# A nanobody against the toxin-binding domain of an Xre/MbcA/ParS-like antitoxin

This site posed a problem of mixed chemistry. Its helices offered leucines and aromatic rings to be covered, while a neighboring loop exposed backbone groups that need hydrogen-bond partners once water is displaced. The target was an antitoxin protein from Gammaproteobacteria with an Xre/MbcA/ParS-like toxin-binding domain, and the binder was a nanobody of 120 residues. Nothing was measured at the bench; every structure and outcome here was computed.

Target sequence: MMGLREKMLSDSGMPGLQPRVEEIAQTLCEWTGSEDQAYQWYVEHPIASLWNKTAEQLVQEKDLVLVLDFLRSSDQLAQH

Starting nanobody: QVQLQESGGGLVQPGGSLRLSCTASESILRHLRVGWYRQISGKERELVARIGAFDAGTDYSDSVKGRFTITRDNTKNTVYLQMNSLKRGDTAVYYCNAILSTPFSDRDIWGQGTQVTVSS

Numbering runs sequentially along each chain rather than following an antibody scheme. At the start, the nanobody's CDR1 lay against target S73 and L77, its CDR2 against the target's S49–W51 loop and the helix bearing L66 and F70, and its CDR3 reached target W31 and W41. All edits were to the nanobody. Each mutant was compared with the current lead, the best design up to that point, which was initially the starting sequence.

## The flanks of the site and the tip of CDR3

As a variant of the current lead, R33I/L100Q was predicted to be a much weaker binder. Binder I33 in CDR1 still met target S49 and W51, and Q100 in CDR3 still met target L77, but binder T102 lost target S74. A polar amide is probably a poor partner for leucine, although the damage could not be assigned to either edit.

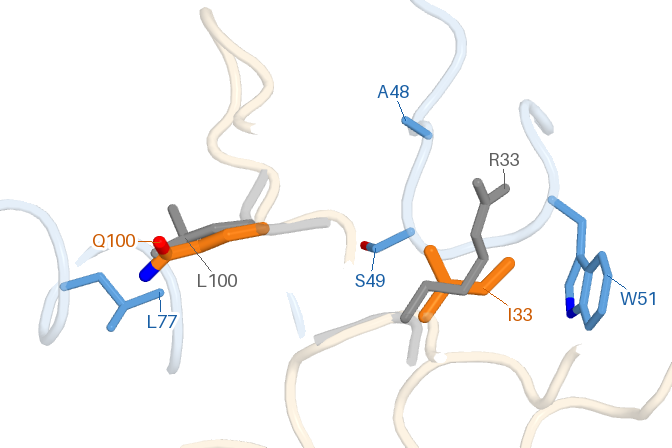
R33I/L100Q near target S49, W51 and L77, with old side chains gray, new ones orange and target residues blue. Dashes in these pictures mark polar contacts in a single prediction; a bond that most other predictions lack is treated as absent in the text.

Applied to the current lead, T102N/D106N strongly disfavored binding in the model. In CDR3, T102 had rested on target W31 and S74, whereas asparagine only grazed target F70 and S74. Binder N106 moved closer to target A48. Losing threonine's methyl group beside a tryptophan was a plausible cost, but neither edit was tested alone.

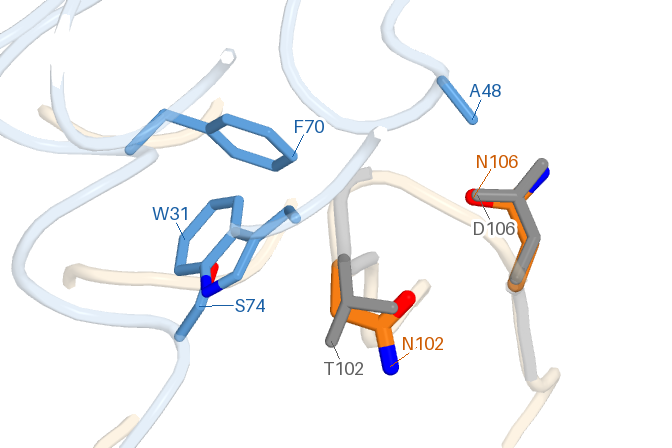
T102N/D106N with target W31, A48, F70 and S74.

With F104Y, interaction with the target was expected to be disfavored. The phenylalanine at the CDR3 tip had lain against target W31 and T32. Tyrosine kept the W31 contact and hydrogen-bonded to the backbone of both residues. Those bonds may not have repaid the cost of stripping water from the hydroxyl.

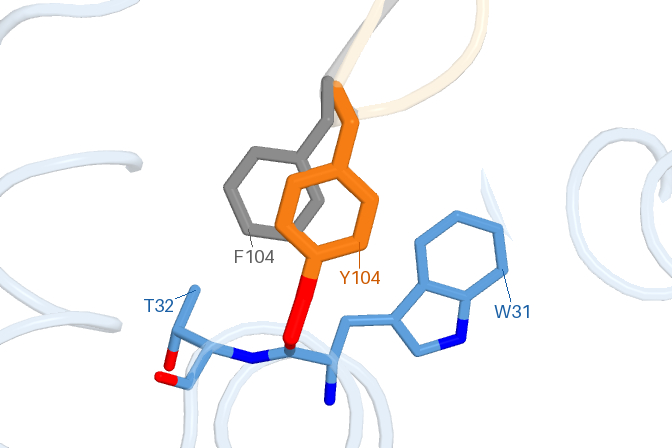
F104Y beside target W31 and T32.

F104L was predicted to make a stronger binder, and this mutant became the current lead. Leucine gave up target T32 but stayed on W31, while binder L32 gained contact with target L77. A smaller nonpolar side chain may have let the nanobody settle more comfortably.

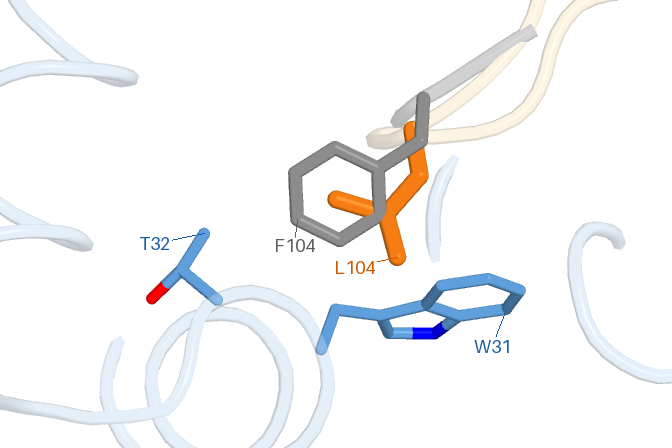
F104L beside target W31 and T32.

## Around the target's S49 loop and the adjoining helices

Applied to the current lead, R50W/S101L was computed to disfavor binding severely, and no reliable bound arrangement emerged. Binder R50 in CDR2 had lain on target W51, while S101 in CDR3 had touched target F70 and hydrogen-bonded to the backbone of target S49. Leucine cannot make that side-chain bond, though the bulky tryptophan could also have been responsible.

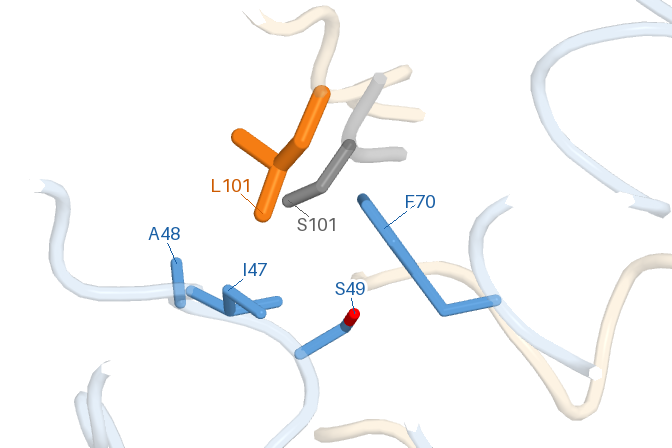
S101L with target I47, A48, S49 and F70.

Under A53L, the modelled interaction was heavily disfavored. This CDR2 alanine had sat against target S49, joined to it by a backbone-to-backbone hydrogen bond. Leucine touched target S49 and L50 but lost the bond; binder F54 also left target F70, and binder I99 left target A48. The larger side chain probably wedged the chains apart.

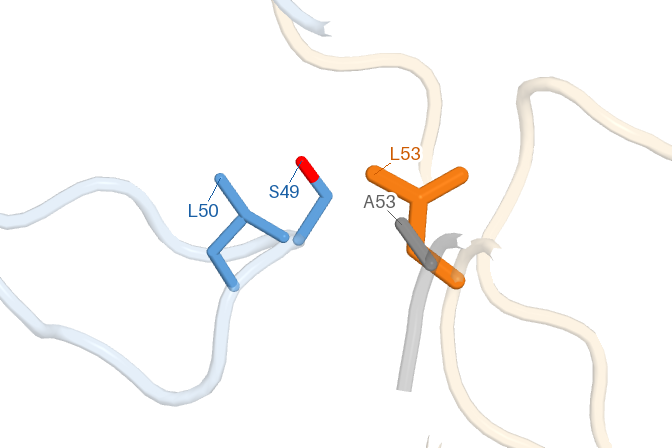
A53L beside target S49 and L50.

The H31D mutant was predicted to bind about as well as the current lead and was not kept. The CDR1 histidine had contacted target S73 and L77. Aspartate stayed on S73 and hydrogen-bonded to it, but neither it nor binder L32 now reached L77. The polar gain may have balanced the lost packing.

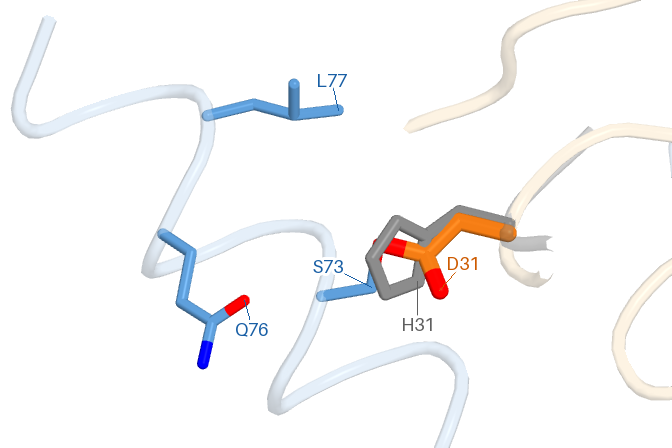
H31D with target S73, Q76 and L77.

Introducing L104W sharply disfavored predicted binding. Tryptophan touched target W31 as leucine had, and binder P103 gained target S74. However, binder T102 lost both W31 and S74, and binder L32 lost target L77. The large ring apparently kept its own contact at its neighbors' expense.

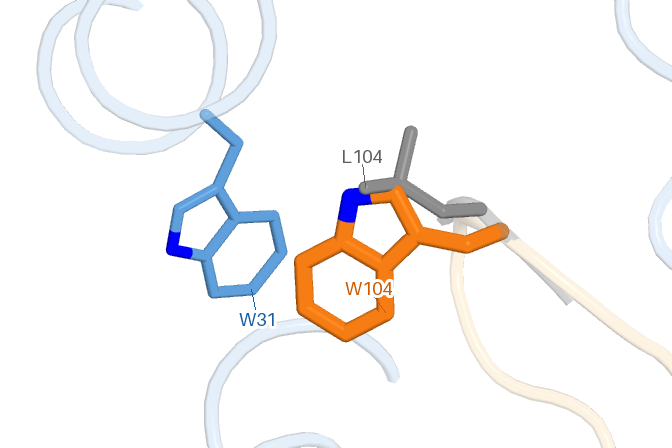
L104W beside target W31.

With S27R/T58S, the interaction was expected to be essentially unaffected, so the current lead stayed. Before and after, position 27 in CDR1 only brushed target Q76, and position 58 in CDR2 only brushed target W51. Such peripheral side chains presumably remained mostly in water.

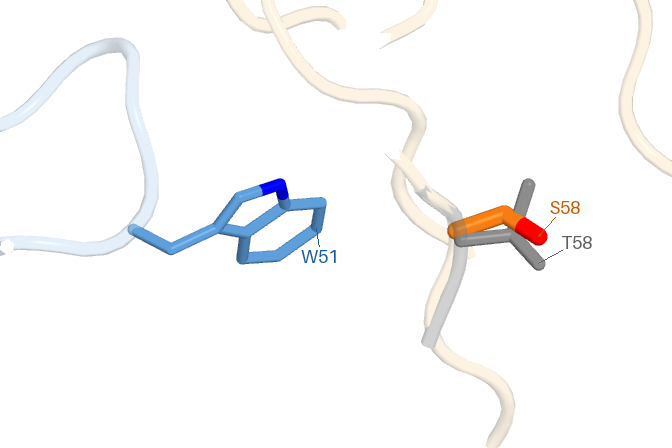
T58S near target W51.

As a variant of the current lead, A56G was a weaker binder in the model. The CDR2 alanine had touched target L66 and hydrogen-bonded through its backbone to target W51. Glycine held no stable contact, although binder F54 gained target L50. Removing the methyl group probably cost packing and loosened the loop.

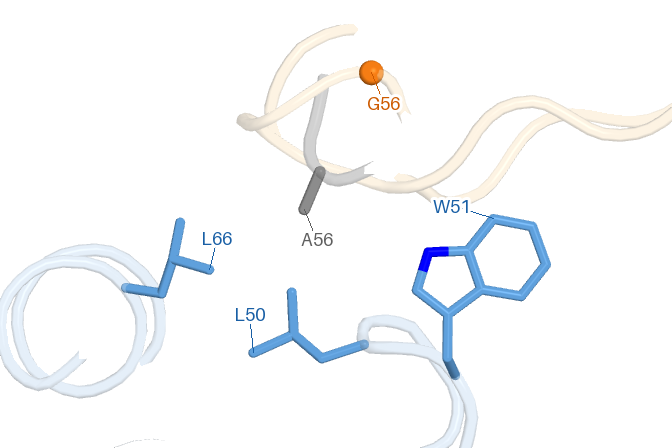
A56G with target L50, W51 and L66.

## The hollow by target W31 and W41, and the loop beside it

Applied to the current lead, H31S/P103V favored predicted binding, and both edits were carried forward. Binder S31 made only glancing contact with target S49 and S73, where histidine had rested on S73 and L77. In CDR3, V103 kept proline's contacts with target W31 and W41, including the backbone hydrogen bond to W41, exchanged target F70 for L28, and added a backbone bond to target S74. Binder F54 gained target S73, and T102 replaced binder L32 on target L77. Valine has the backbone NH that proline lacks, an appealing explanation, though the edits were not separated.

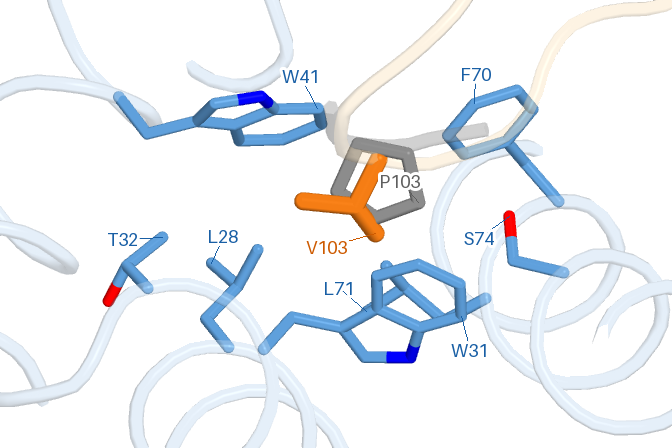
P103V among target L28, W31, W41, F70 and S74.

Under G57Q/V103F, the computed interaction was strongly disfavored. In CDR2, Q57 lay on target W51 and formed a backbone hydrogen bond to it, where glycine had scarcely reached, but binder A56 lost its own bond to W51. Binder F103 added target T32 yet lost the bond to target W41, and binder T102 came away from target W31 and S74. New contacts elsewhere, including binder V2 on target H80, evidently did not compensate.

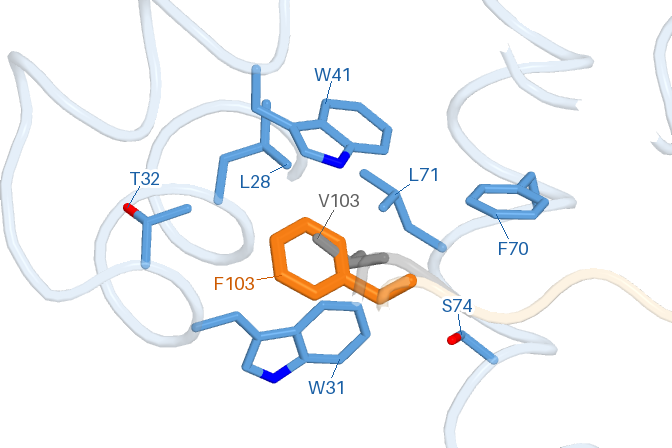
V103F among target L28, W31, T32, W41 and S74.

S101F was predicted to make a far weaker binder, with no dependable placement on the target. Serine had fitted against target F70 while bonding to the backbone of target S49. Since this edit came alone, it showed the position's sensitivity directly: phenylalanine removed the hydroxyl and probably did not fit.

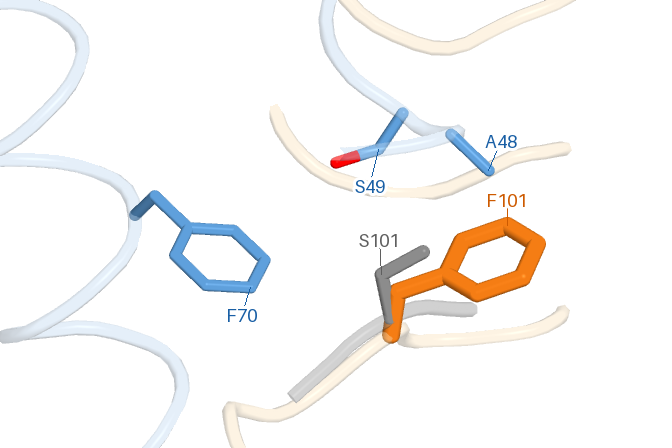
S101F with target A48, S49 and F70.

Applied to the current lead, S31Q/A56L was roughly neutral for modelled binding and was set aside. Binder Q31 settled against target S73. Binder L56 kept alanine's contact with target L66 and backbone bond to target W51, and spread onto target L50, W51 and K53. Binder S101 gained a further bond to target S49, while F54 lost target S73. There seemed to be room at position 56, but filling it brought this pair no net benefit.

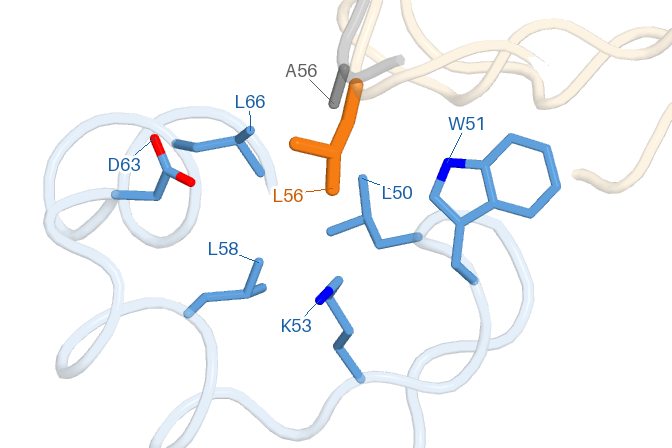
A56L with target L50, W51, K53 and L66.

## CDR2 and CDR3 on either side of target F70

With R33S/F54L, interaction with the target was predicted to be favored, and the mutant became the current lead. Binder S33 kept arginine's contact with target S49 but not W51. In CDR2, L54 kept phenylalanine's contacts with target L66, D69 and F70 but not S73. Binder A53 lost target L50, while binder S31 and S101 gained hydrogen bonds to target S73 and S49, respectively. Trimming bulk may have let these serines approach, though neither edit could be credited individually.

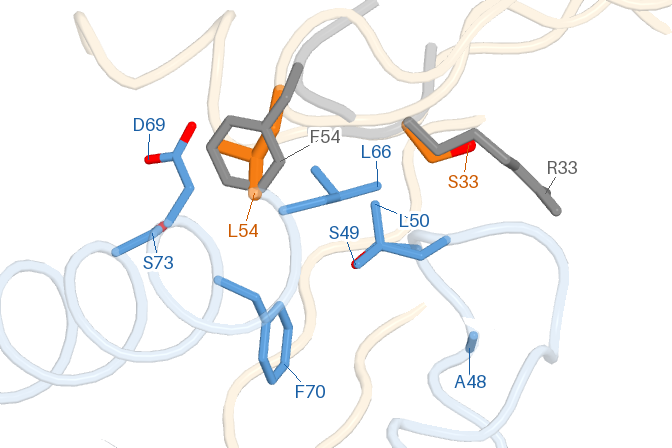
F54L and R33S with target S49, L66, D69, F70 and S73.

As a variant of the current lead, R50M/L104E was expected to bind more weakly. Binder M50 stayed on target W51 and E104 on target W31, but binder T102 lost W31. Methionine lacks the charge with which arginine can attract an aromatic face, and glutamate suits a nonpolar patch poorly, so either could have contributed.

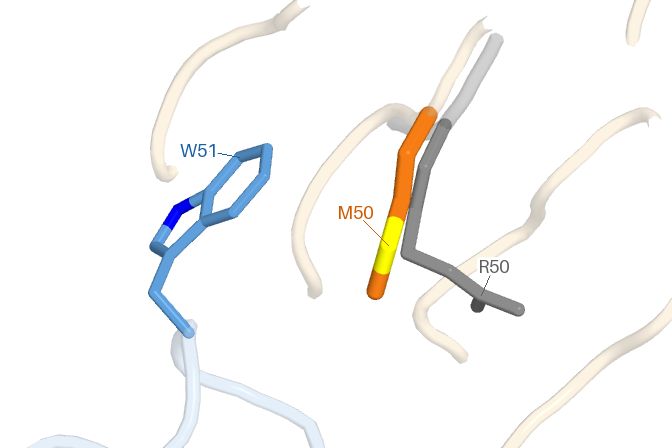
R50M beside target W51.

Adding I28T/L104F disfavored binding in the prediction. Binder T28 in CDR1 still touched target L77, with less nonpolar surface than isoleucine. Binder F104 regained target T32 alongside W31, but binder T102 lost target W31 and V103 lost target L28. This agreed with the earlier preference for leucine at 104, although I28T may have shared the blame.

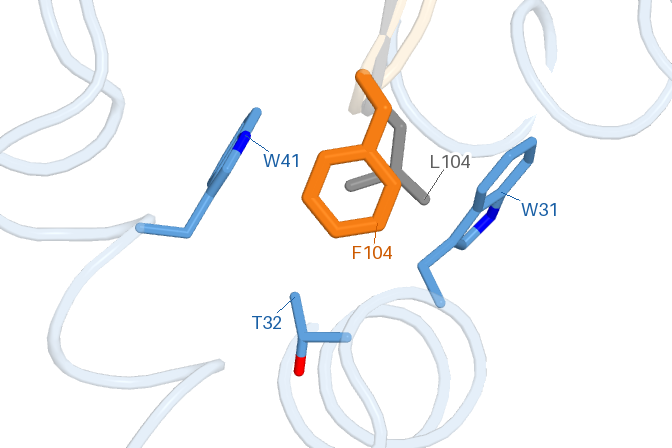
L104F with target W31, T32 and W41.

Under G52L/S101F, the modelled interaction was severely disfavored, and no trustworthy complex formed. Binder G52 in CDR2 had only skimmed target S49 and W51, while S101 had supplied hydrogen bonds to target S49 and packing on target F70. S101F alone had already been as disruptive, so little could be learned about G52L.

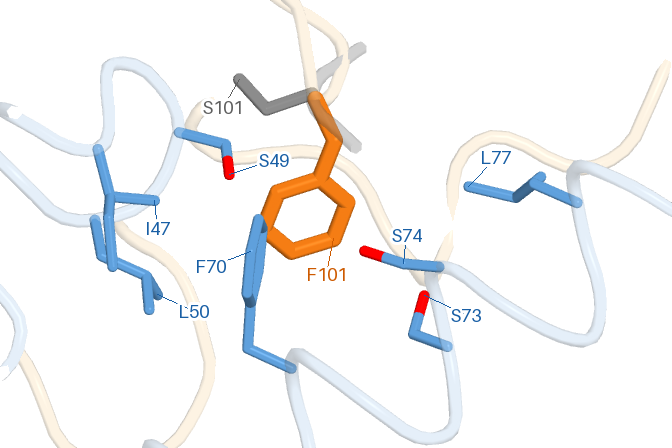
S101F laid onto the earlier design's pose, with target S49, L50, F70 and S74.

V103F on its own was predicted to give a weaker binder. Phenylalanine retained valine's contacts with target L28, W31 and W41 and its backbone bonds to target W41 and S74, and added target T32. Yet binder T102 lost target W31 and S74, and binder L104 lost W31. Despite gains by binder S101 on target S49 and D106 on target A48, the ring appeared to crowd out its neighbors.

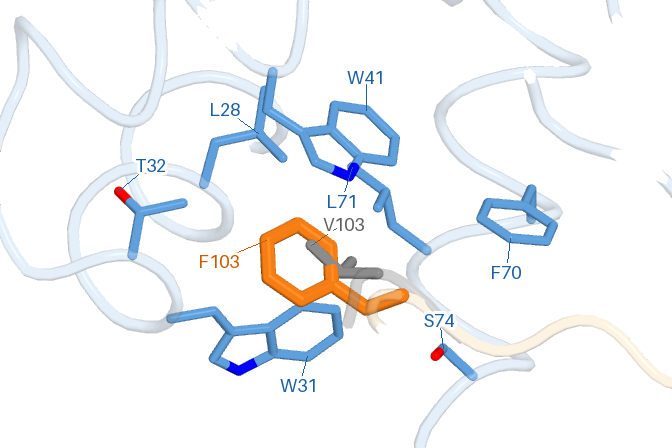
V103F among target L28, W31, T32, W41 and S74.

## The whole interface

The best design overall carried H31S/R33S/F54L/P103V/F104L and was predicted to bind far better than the starting nanobody. Its interface was modelled with confidence and included a salt bridge between binder R30 and target D69.

Final nanobody: QVQLQESGGGLVQPGGSLRLSCTASESILRSLSVGWYRQISGKERELVARIGALDAGTDYSDSVKGRFTITRDNTKNTVYLQMNSLKRGDTAVYYCNAILSTVLSDRDIWGQGTQVTVSS

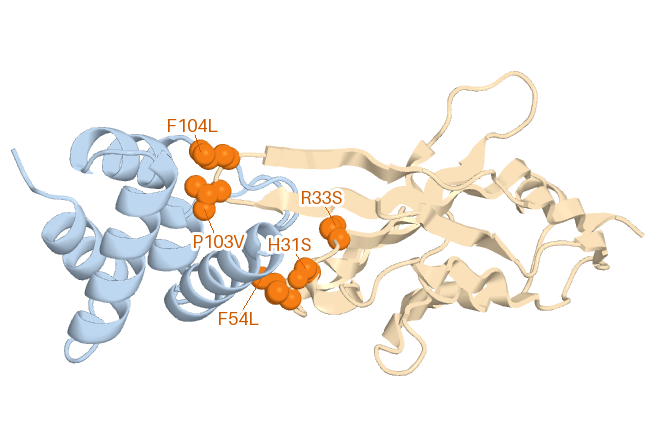
The final complex, with the target pale blue, the binder pale orange and side chains that differ from the start as orange spheres.

The predictions favored a compact CDR3 against the target's aromatic residues: threonine at 102 on target W31 and S74, valine at 103 among target L28, W31 and W41 with its backbone hydrogen-bonded, and leucine at 104 on target W31. At the target's S49 loop they favored small residues, with serine at 101 and alanine at 53 preserving hydrogen bonds, and more than a glycine at 56.

With less certainty, because the edits came in pairs, they favored leucine at 54 against target L66 and F70, serines at 31 and 33, arginine at 50 on target W51, and nonpolar residues at 28 and 100 against target L77. Binder positions 27, 31 and 58 appeared tolerant of the changes tried.

The edits to avoid, by these predictions, were aromatic rings at 103 or 104 and bulky side chains at 53 or 101. An added contact was of little use when neighboring residues, especially binder T102, lost their hold on the target.